The starting design is a 126-residue nanobody against archaeal ribonuclease P protein component 4. It sits across a helical stretch of the target and some neighbouring loops, mainly using CDR3 and CDR1.

Target sequence: MRKKQKDWAKDMAFQRIERLFELADQEFETHPGRSNRYVWLARRIGMRYRVRIPQELKEKMCKHCHAYLVQGVTARTRLRGDYITTTCLACGEHIRRPY

Starting nanobody, numbered sequentially rather than by an antibody scheme: EVQLVESGGGLVQPGGSLRLSCAASGRGPPIFAMAWYRQAPGKGRELVAGINTNGSTIYADSVKGRFTISRDNAKNTLYLQMNSLRPEDTAVYYCAADLFGDVDRLRDPDYEVDYWGQGTLVTVSS

Co-folded model of the target and the binder:
């Protein structure tokens, strides 16, 4: 009972996270505030249920302010030597990753 | 969830001044823009002024030069300084919060703002 309920809760949490990122993408053009709300909520769901957000989705959310990142609109990405630097245009913080 | 509470409304004579405040509280996504809207009796709700976290501002033509929007980021509080008040400024004033931060979108009547306060009444009358 407890193990089956815990596995179900994590599975539902993961499905909600994926759905929220899909909604964020779909609504960004007309309701960009909702996109920010959806990815912020997805982060909270992952923390609550201890479910990791896949790397490809994490790159669509600012790790500092949790805004939804859309390249060329809310994010700017540049190559800097051995690193890729993404600037969140909502909060101004930089996110670096090796390439 | 984000909650917005307005204060500072009241009765004032023409030519007078009022300062409205809006306190944002609760747990929620970062608020990147805030705005004041107003609704006079028998009219639709209209933008008065907006401000984003970068300090960019927007004003309705009818209030430009008379009203000043400002925000205290440390207190998460929005203000509207209203000077040279006229009877046509009589309305319920609403605080609004937007999660996107593009103040120019607030001019679009079809743009959906994310959070609303309950309003504070401003009456300008002799």
């Amino acid at each position: 009972m407890r193990k089956k309920q815990k596995d179900w809760a994590k599975d539902m949490a993961f499905q909600r996270i994926e759905r929220l990122f899909e909604l964020a993408d779909q609504e960004f053009e007309t309701h960009p505030g909702r996109s920010n709300r959806y990815v912020w909520l997805a982060r909270r769901i992952g923390m609550r249920y201890r479910v990791r957000i896949p790397q490809e989705l994490k790159e669509k959310m600012c790790k500092h302010c949790h805004a939804y990142l859309v390249q060329g609109v809310t994010a700017r990405t540049r190559l800097r030597g051995d690193y890729i630097t993404t600037t969140c245009l909502a909060c101004g913080e930089h996110i670096r990753r090796p390439y | 969830e984000v909650q917005l509470v307005e204060s500072g409304g009241g009765l004032v004579q023409p030519g007078g001044s009022l300062r409205l405040s809006c306190a944002a509280s609760g747990r929620g996504p970062p608020i990147f823009a805030m705005a004041w809207y107003r609704q006079a009796p028998g009219k639709g709700r209209e933008l008065v002024a907006g401000i984003n976290t970068n300090g960019s501002t927007i004003y309705a033509d009818s209030v430009k030069g008379r009203f000043t929007i400002s925000r205290d980021n440390a207190k998460n509080t929005l203000y509207l300084q209203m000077n040279s008040l006229r009877p046509e400024d009589t309305a319920v004033y609403y605080c609004a919060a937007d999660l996107f931060g593009d103040v120019d979108r607030l001019r679009d009547p079809d743009y959906e703002v994310d959070y609303w306060g309950q309003g504070t009444l401003v009456t300008v009358s002799s």

In CDR3, Leu99, Phe100, Arg105 and Tyr111 gather around target Pro32 and Gly33, while binder Glu112 forms a salt bridge with target Arg34. In CDR1, Pro29 rests against target Arg37 and Trp40, and binder Phe32 covers target Cys65, Ala67 and Ala90. All structures and binding changes here are computed, and none is confirmed by measurement.

The first substitution is Phe100Tyr, in CDR3, where the phenylalanine lies against target Phe28, Pro32 and Thr74. Predicted affinity improves over the start. Tyrosine keeps the same partners, so the contacts don't explain the gain, though its hydroxyl may suit the partly polar edge of this patch. This becomes the working design, on which substitutions are made until something outranks it.

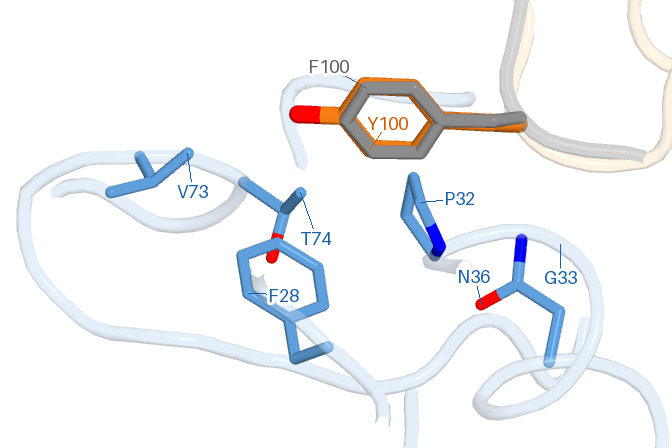
Phe100Tyr, with the old side chain in gray, the new one in orange and target residues, including Phe28, Pro32 and Thr74, in blue. In every panel, a dashed line is a polar contact in that particular model; the text goes by what most predictions agree on, which may be fewer bonds.

Pro29Trp replaces the CDR1 proline that rests on target Arg37 and Trp40. With this change, computed affinity falls sharply. The variant cannot be placed on the target with confidence, so there are no new contacts to read. Tryptophan may be too bulky here, or the loop may need proline's rigidity. Pro29 stays.

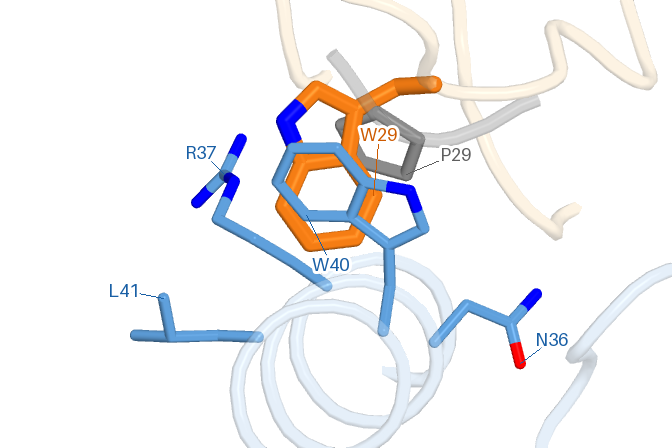
Pro29Trp laid onto the earlier design's pose, near target Arg37 and Trp40.

In CDR2, Asn54Arg lengthens a residue that only grazes target Leu89 and Ala90. According to the prediction, this variant binds better than the working design. The arginine donates a hydrogen bond to the backbone of target Leu89, probably because it can span a gap that asparagine cannot. Arg54 is carried forward alongside Tyr100.

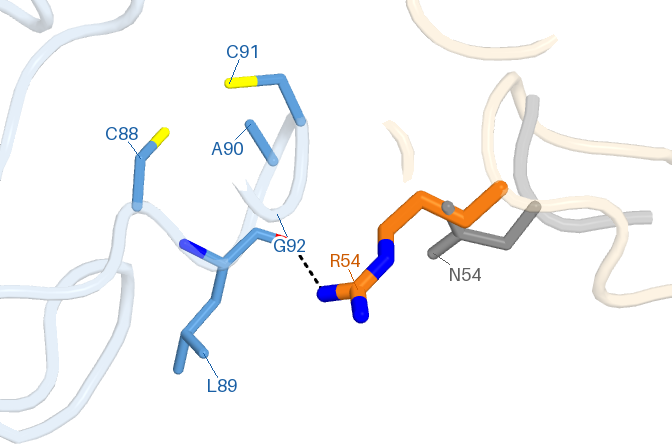
Asn54Arg beside target Leu89, Ala90 and Cys91.

Gly28Ile puts a branched side chain on a CDR1 residue that just brushes target Trp40. Judged against the working design, its modelled hold is far looser. No reliable bound arrangement emerges. Glycine fits tight spaces and allows backbone angles that isoleucine resists, and either could matter here. The glycine is kept.

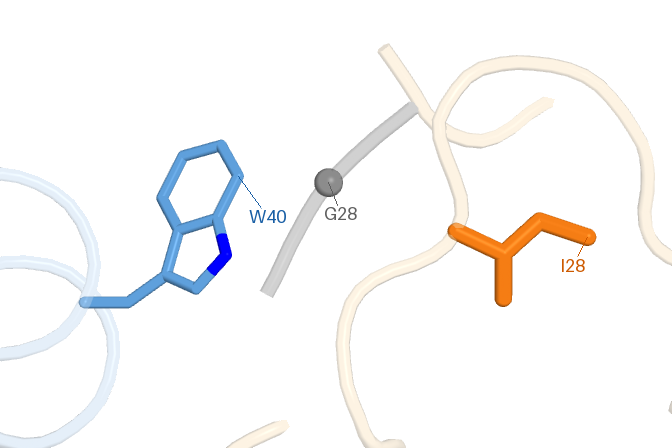
Gly28Ile superimposed on the earlier design's pose, with target Trp40.

Gly101His changes a CDR3 glycine that has no lasting contact with the target. With histidine in place, binding is predicted to be much stronger. The ring settles against target Thr74, Leu89 and Ala90, apparently filling unused space with a group suited to mixed polar and nonpolar surface. Elsewhere, binder Arg54 now meets target Cys91, and binder Tyr115 hydrogen-bonds to target Arg37. His101 joins Arg54 and Tyr100 in the working design.

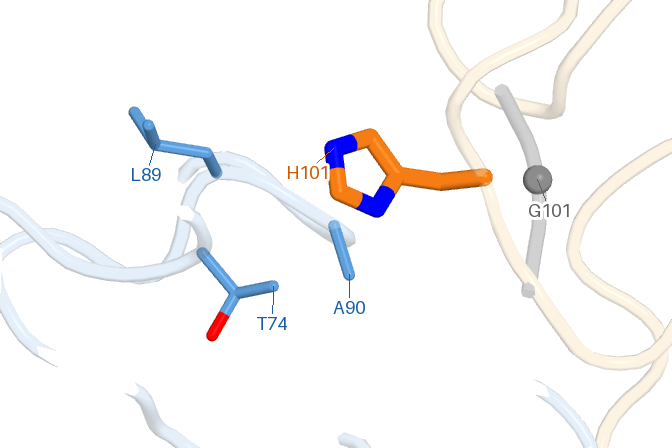
Gly101His with target Thr74, Leu89 and Ala90.

Tyr100Val exchanges the ring lying against target Phe28, Pro32 and Thr74 for a small hydrophobic group. Predicted affinity is greatly diminished. Valine reaches only target Pro32, and its neighbours suffer too: binder His101 loses target Thr74, binder Tyr111 loses target Pro32, and binder Arg105 loses its hydrogen bond to the target Glu29 backbone. The ring seems both to bridge the patch and to support the surrounding loop, so tyrosine remains.

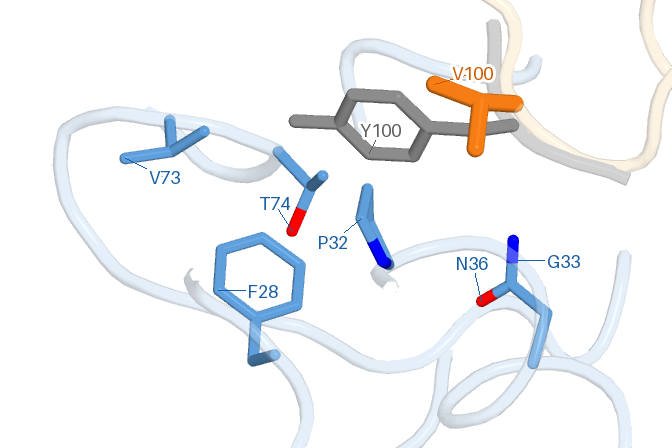
Tyr100Val near target Phe28, Pro32 and Thr74.

Tyr100Trp offers a larger ring to the tyrosine's partners, target Phe28, Pro32 and Thr74. Computed affinity falls, and the substitution is dropped. Tryptophan keeps those partners, and binder Asp114 gains a salt bridge to target Arg37. However, binder His101 comes away from target Thr74 and Leu89, and binder Arg105 loses its bond to target Glu29. The extra bulk likely disturbs the neighbours by more than the salt bridge repays.

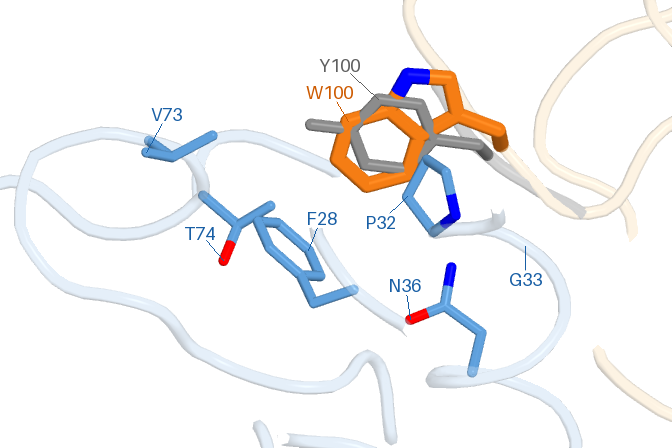
Tyr100Trp with target Phe28, Pro32 and Thr74.

Back in CDR2, Thr53Glu introduces a negative charge where threonine makes only glancing contact with target Ala90. The prediction has this variant binding worse than the working design. Glutamate touches that alanine just as lightly, so the contacts give no explanation. One possibility is the cost of bringing a charge near the interface without a partner. Thr53 is retained.

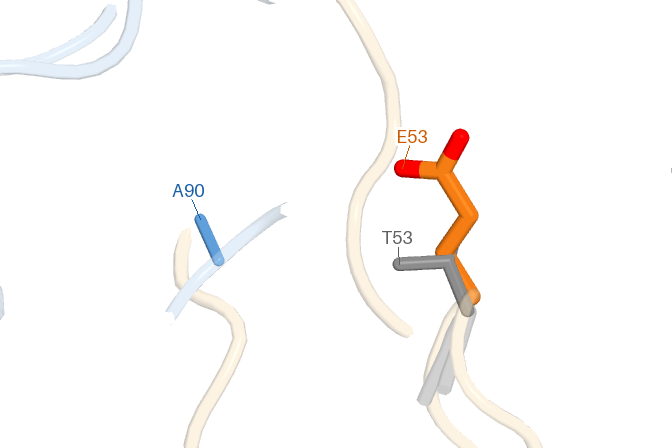
Thr53Glu next to target Ala90.

Tyr100Thr puts a short, branched alcohol where the ring spans target Phe28, Pro32 and Thr74. Compared with the working design, its predicted grip is far looser, and it is set aside. Like the similarly shaped valine, threonine holds on to target Pro32 alone. A hydroxyl apparently cannot make up for the missing reach.

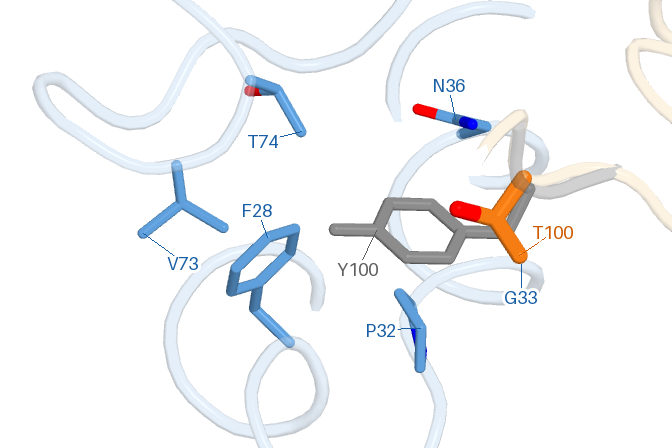
Tyr100Thr alongside target Phe28, Pro32 and Thr74.

Leu99Tyr alters a CDR3 leucine that, in the working design, lies against target Gly33 and Arg37 and hydrogen-bonds through its backbone to target Asn36. With tyrosine there, expected binding is about the same. The new residue preserves all of this, though contacts lapse between binder Pro30 and target Trp40, binder Arg54 and target Ala90, and binder Tyr115 and target Arg37. The site seems to accept another large side chain without rewarding it, and the working design keeps leucine.

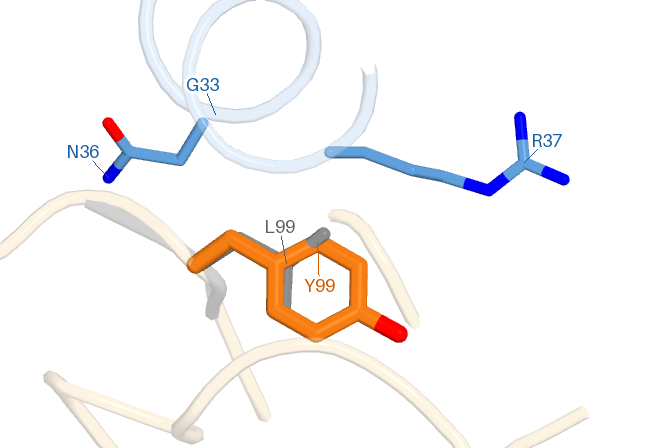
Leu99Tyr with target Gly33, Asn36 and Arg37.

Leu99Ala trims the same leucine, which covers target Gly33 and Arg37, to a methyl group. Predicted affinity drops far below that of the working design. Alanine still touches target Gly33 and keeps the backbone bond to target Asn36, but it no longer reaches target Arg37. An arginine's long stem offers useful nonpolar surface, and leaving it uncovered is the likely cost. Leucine stays.

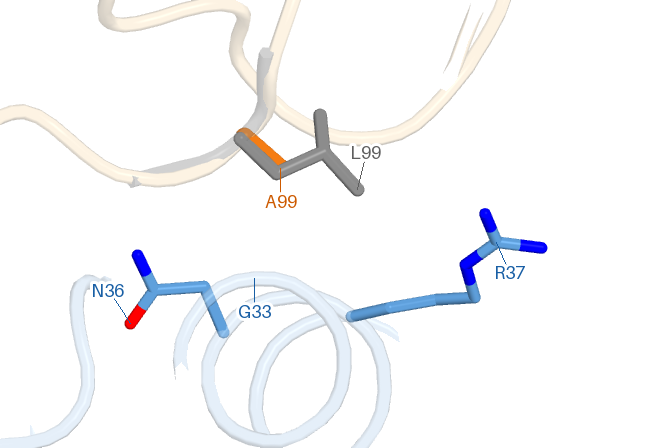
Leu99Ala near target Gly33, Asn36 and Arg37.

Tyr100Ser removes the ring that contacts target Phe28, Pro32 and Thr74, leaving a small polar side chain. Modelled affinity falls, so serine is not adopted. Only the contact with target Pro32 survives, again pointing to the value of the ring. The penalty is milder than with valine or threonine, which this residue's own contacts don't explain. Perhaps their branching close to the backbone adds strain.

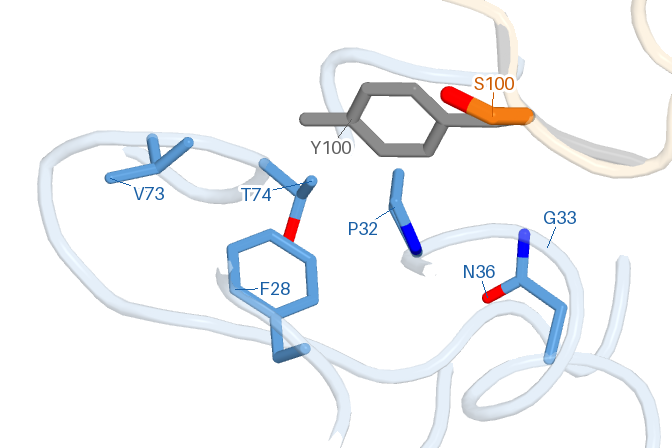
Tyr100Ser with target Phe28, Pro32 and Thr74.

His101Tyr swaps one ring for another where histidine meets target Thr74, Leu89 and Ala90. By the prediction, the variant binds about as well as the working design. Tyrosine covers the same residues and adds a hydrogen bond to the backbone of target Val73. That bond may merely replace one with water, which would leave surface coverage as the main contribution. His101 is kept.

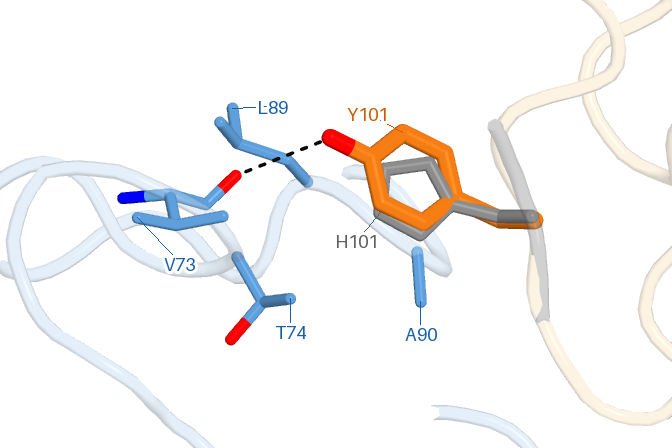
His101Tyr beside target Val73, Thr74, Leu89 and Ala90.

His101Val replaces the ring over target Thr74, Leu89 and Ala90 with a compact aliphatic group. Relative to the working design, its computed hold is looser. Valine contacts only target Ala90. Taken with glycine and tyrosine, this suggests that the position needs enough breadth to cover the patch, and that hydrophobicity alone is insufficient. Histidine remains.

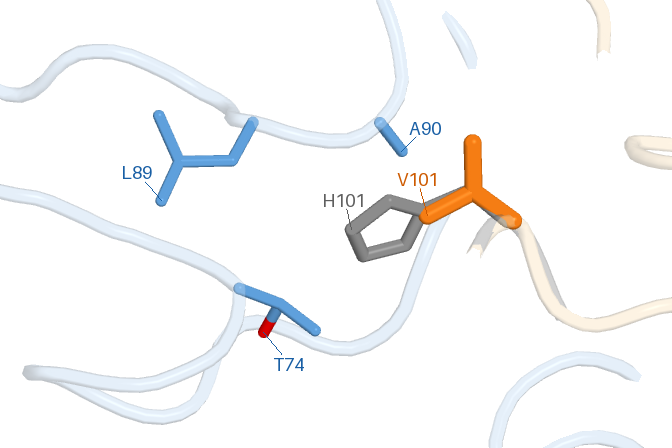
His101Val with target Thr74, Leu89 and Ala90.

Leu99Thr brings a shorter, more polar residue to the leucine's place against target Gly33 and Arg37. With it, predicted binding is weaker, and it is not carried forward. Threonine keeps the leucine's contacts and adds a hydrogen bond to the target Gly33 backbone, while binder Asp114 pairs with target Arg37. However, binder Tyr111 leaves target Pro32, and binder Arg105 loses its bond to target Glu29. Less nonpolar bulk and a shifted loop plausibly outweigh the polar gains.

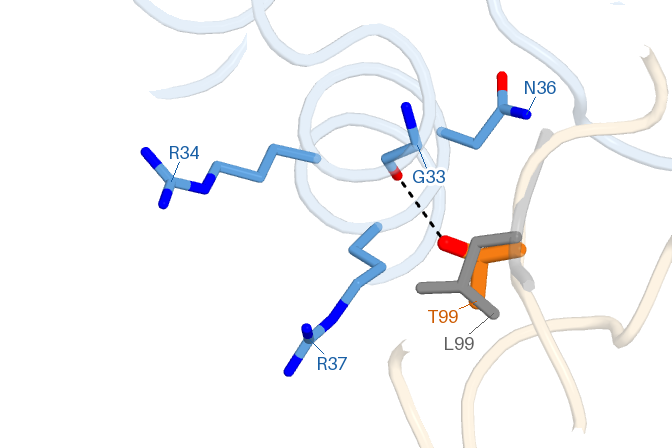
Leu99Thr near target Gly33, Arg34, Asn36 and Arg37.

Arg105Tyr changes the CDR3 arginine that leans on target Pro32 and hydrogen-bonds to the target Glu29 backbone. Expected affinity is greatly reduced, so arginine stays. The variant has no dependable modelled position on the target. A broad, rigid ring may fit poorly here, or the positive charge may be missed.

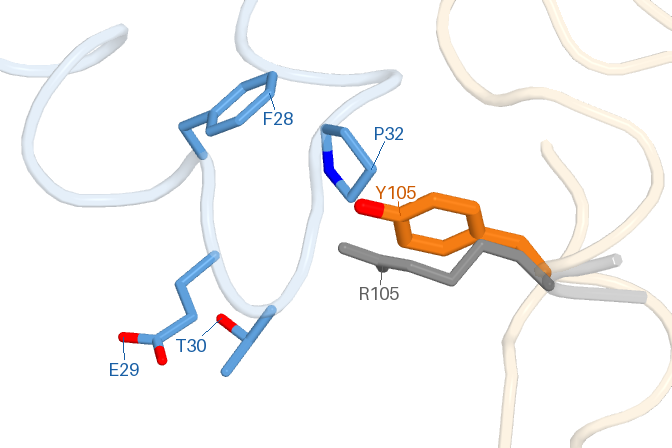
Arg105Tyr overlaid on the earlier design's pose, near target Glu29 and Pro32.

Arg105Lys keeps the charge of the arginine that contacts target Glu29 and Pro32, but changes its tip. Predicted affinity holds roughly steady. Lysine makes no persistent target contact, so the arginine's specific interactions appear dispensable. What the two share, and tyrosine lacks, is a flexible, positively charged side chain, which may suit the neighbourhood of acidic target Glu29. The working design retains Arg105.

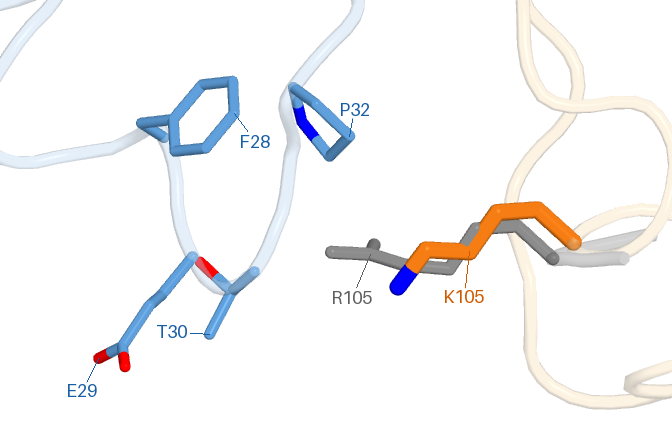
Arg105Lys with target Glu29 and Pro32.

The best design overall carries Asn54Arg, Phe100Tyr and Gly101His. It ranks far above the start in predicted binding, and its interface is modelled with confidence.

Final sequence: EVQLVESGGGLVQPGGSLRLSCAASGRGPPIFAMAWYRQAPGKGRELVAGINTRGSTIYADSVKGRFTISRDNAKNTLYLQMNSLRPEDTAVYYCAADLYHDVDRLRDPDYEVDYWGQGTLVTVSS

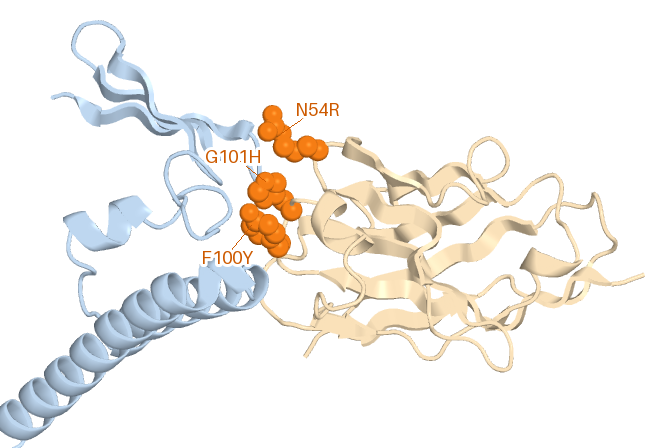
The whole final complex, with the target in pale blue, the binder in pale orange and the side chains that differ from the start as orange spheres.

For this target, the predictions favor a run of substantial side chains at binder positions 99 to 101. Position 99 does best with leucine or tyrosine lying along target Gly33 and Arg37. Position 100 prefers tyrosine, ahead of phenylalanine or tryptophan, to span target Phe28, Pro32 and Thr74. Position 101 wants a ring, histidine or tyrosine, over target Thr74, Leu89 and Ala90. Around that core, the predictions favor an arginine at binder position 54 that reaches the target Leu89 backbone, and arginine or lysine at binder position 105.

They disfavor small side chains at binder positions 99 to 101, glutamate at 53, tyrosine at 105, and bulky replacements for Gly28 and Pro29 where CDR1 meets target Trp40. Within the core, an extra hydrogen bond or salt bridge is not enough to improve predicted binding, and covering the target's surface without displacing neighbouring residues appears to count for more.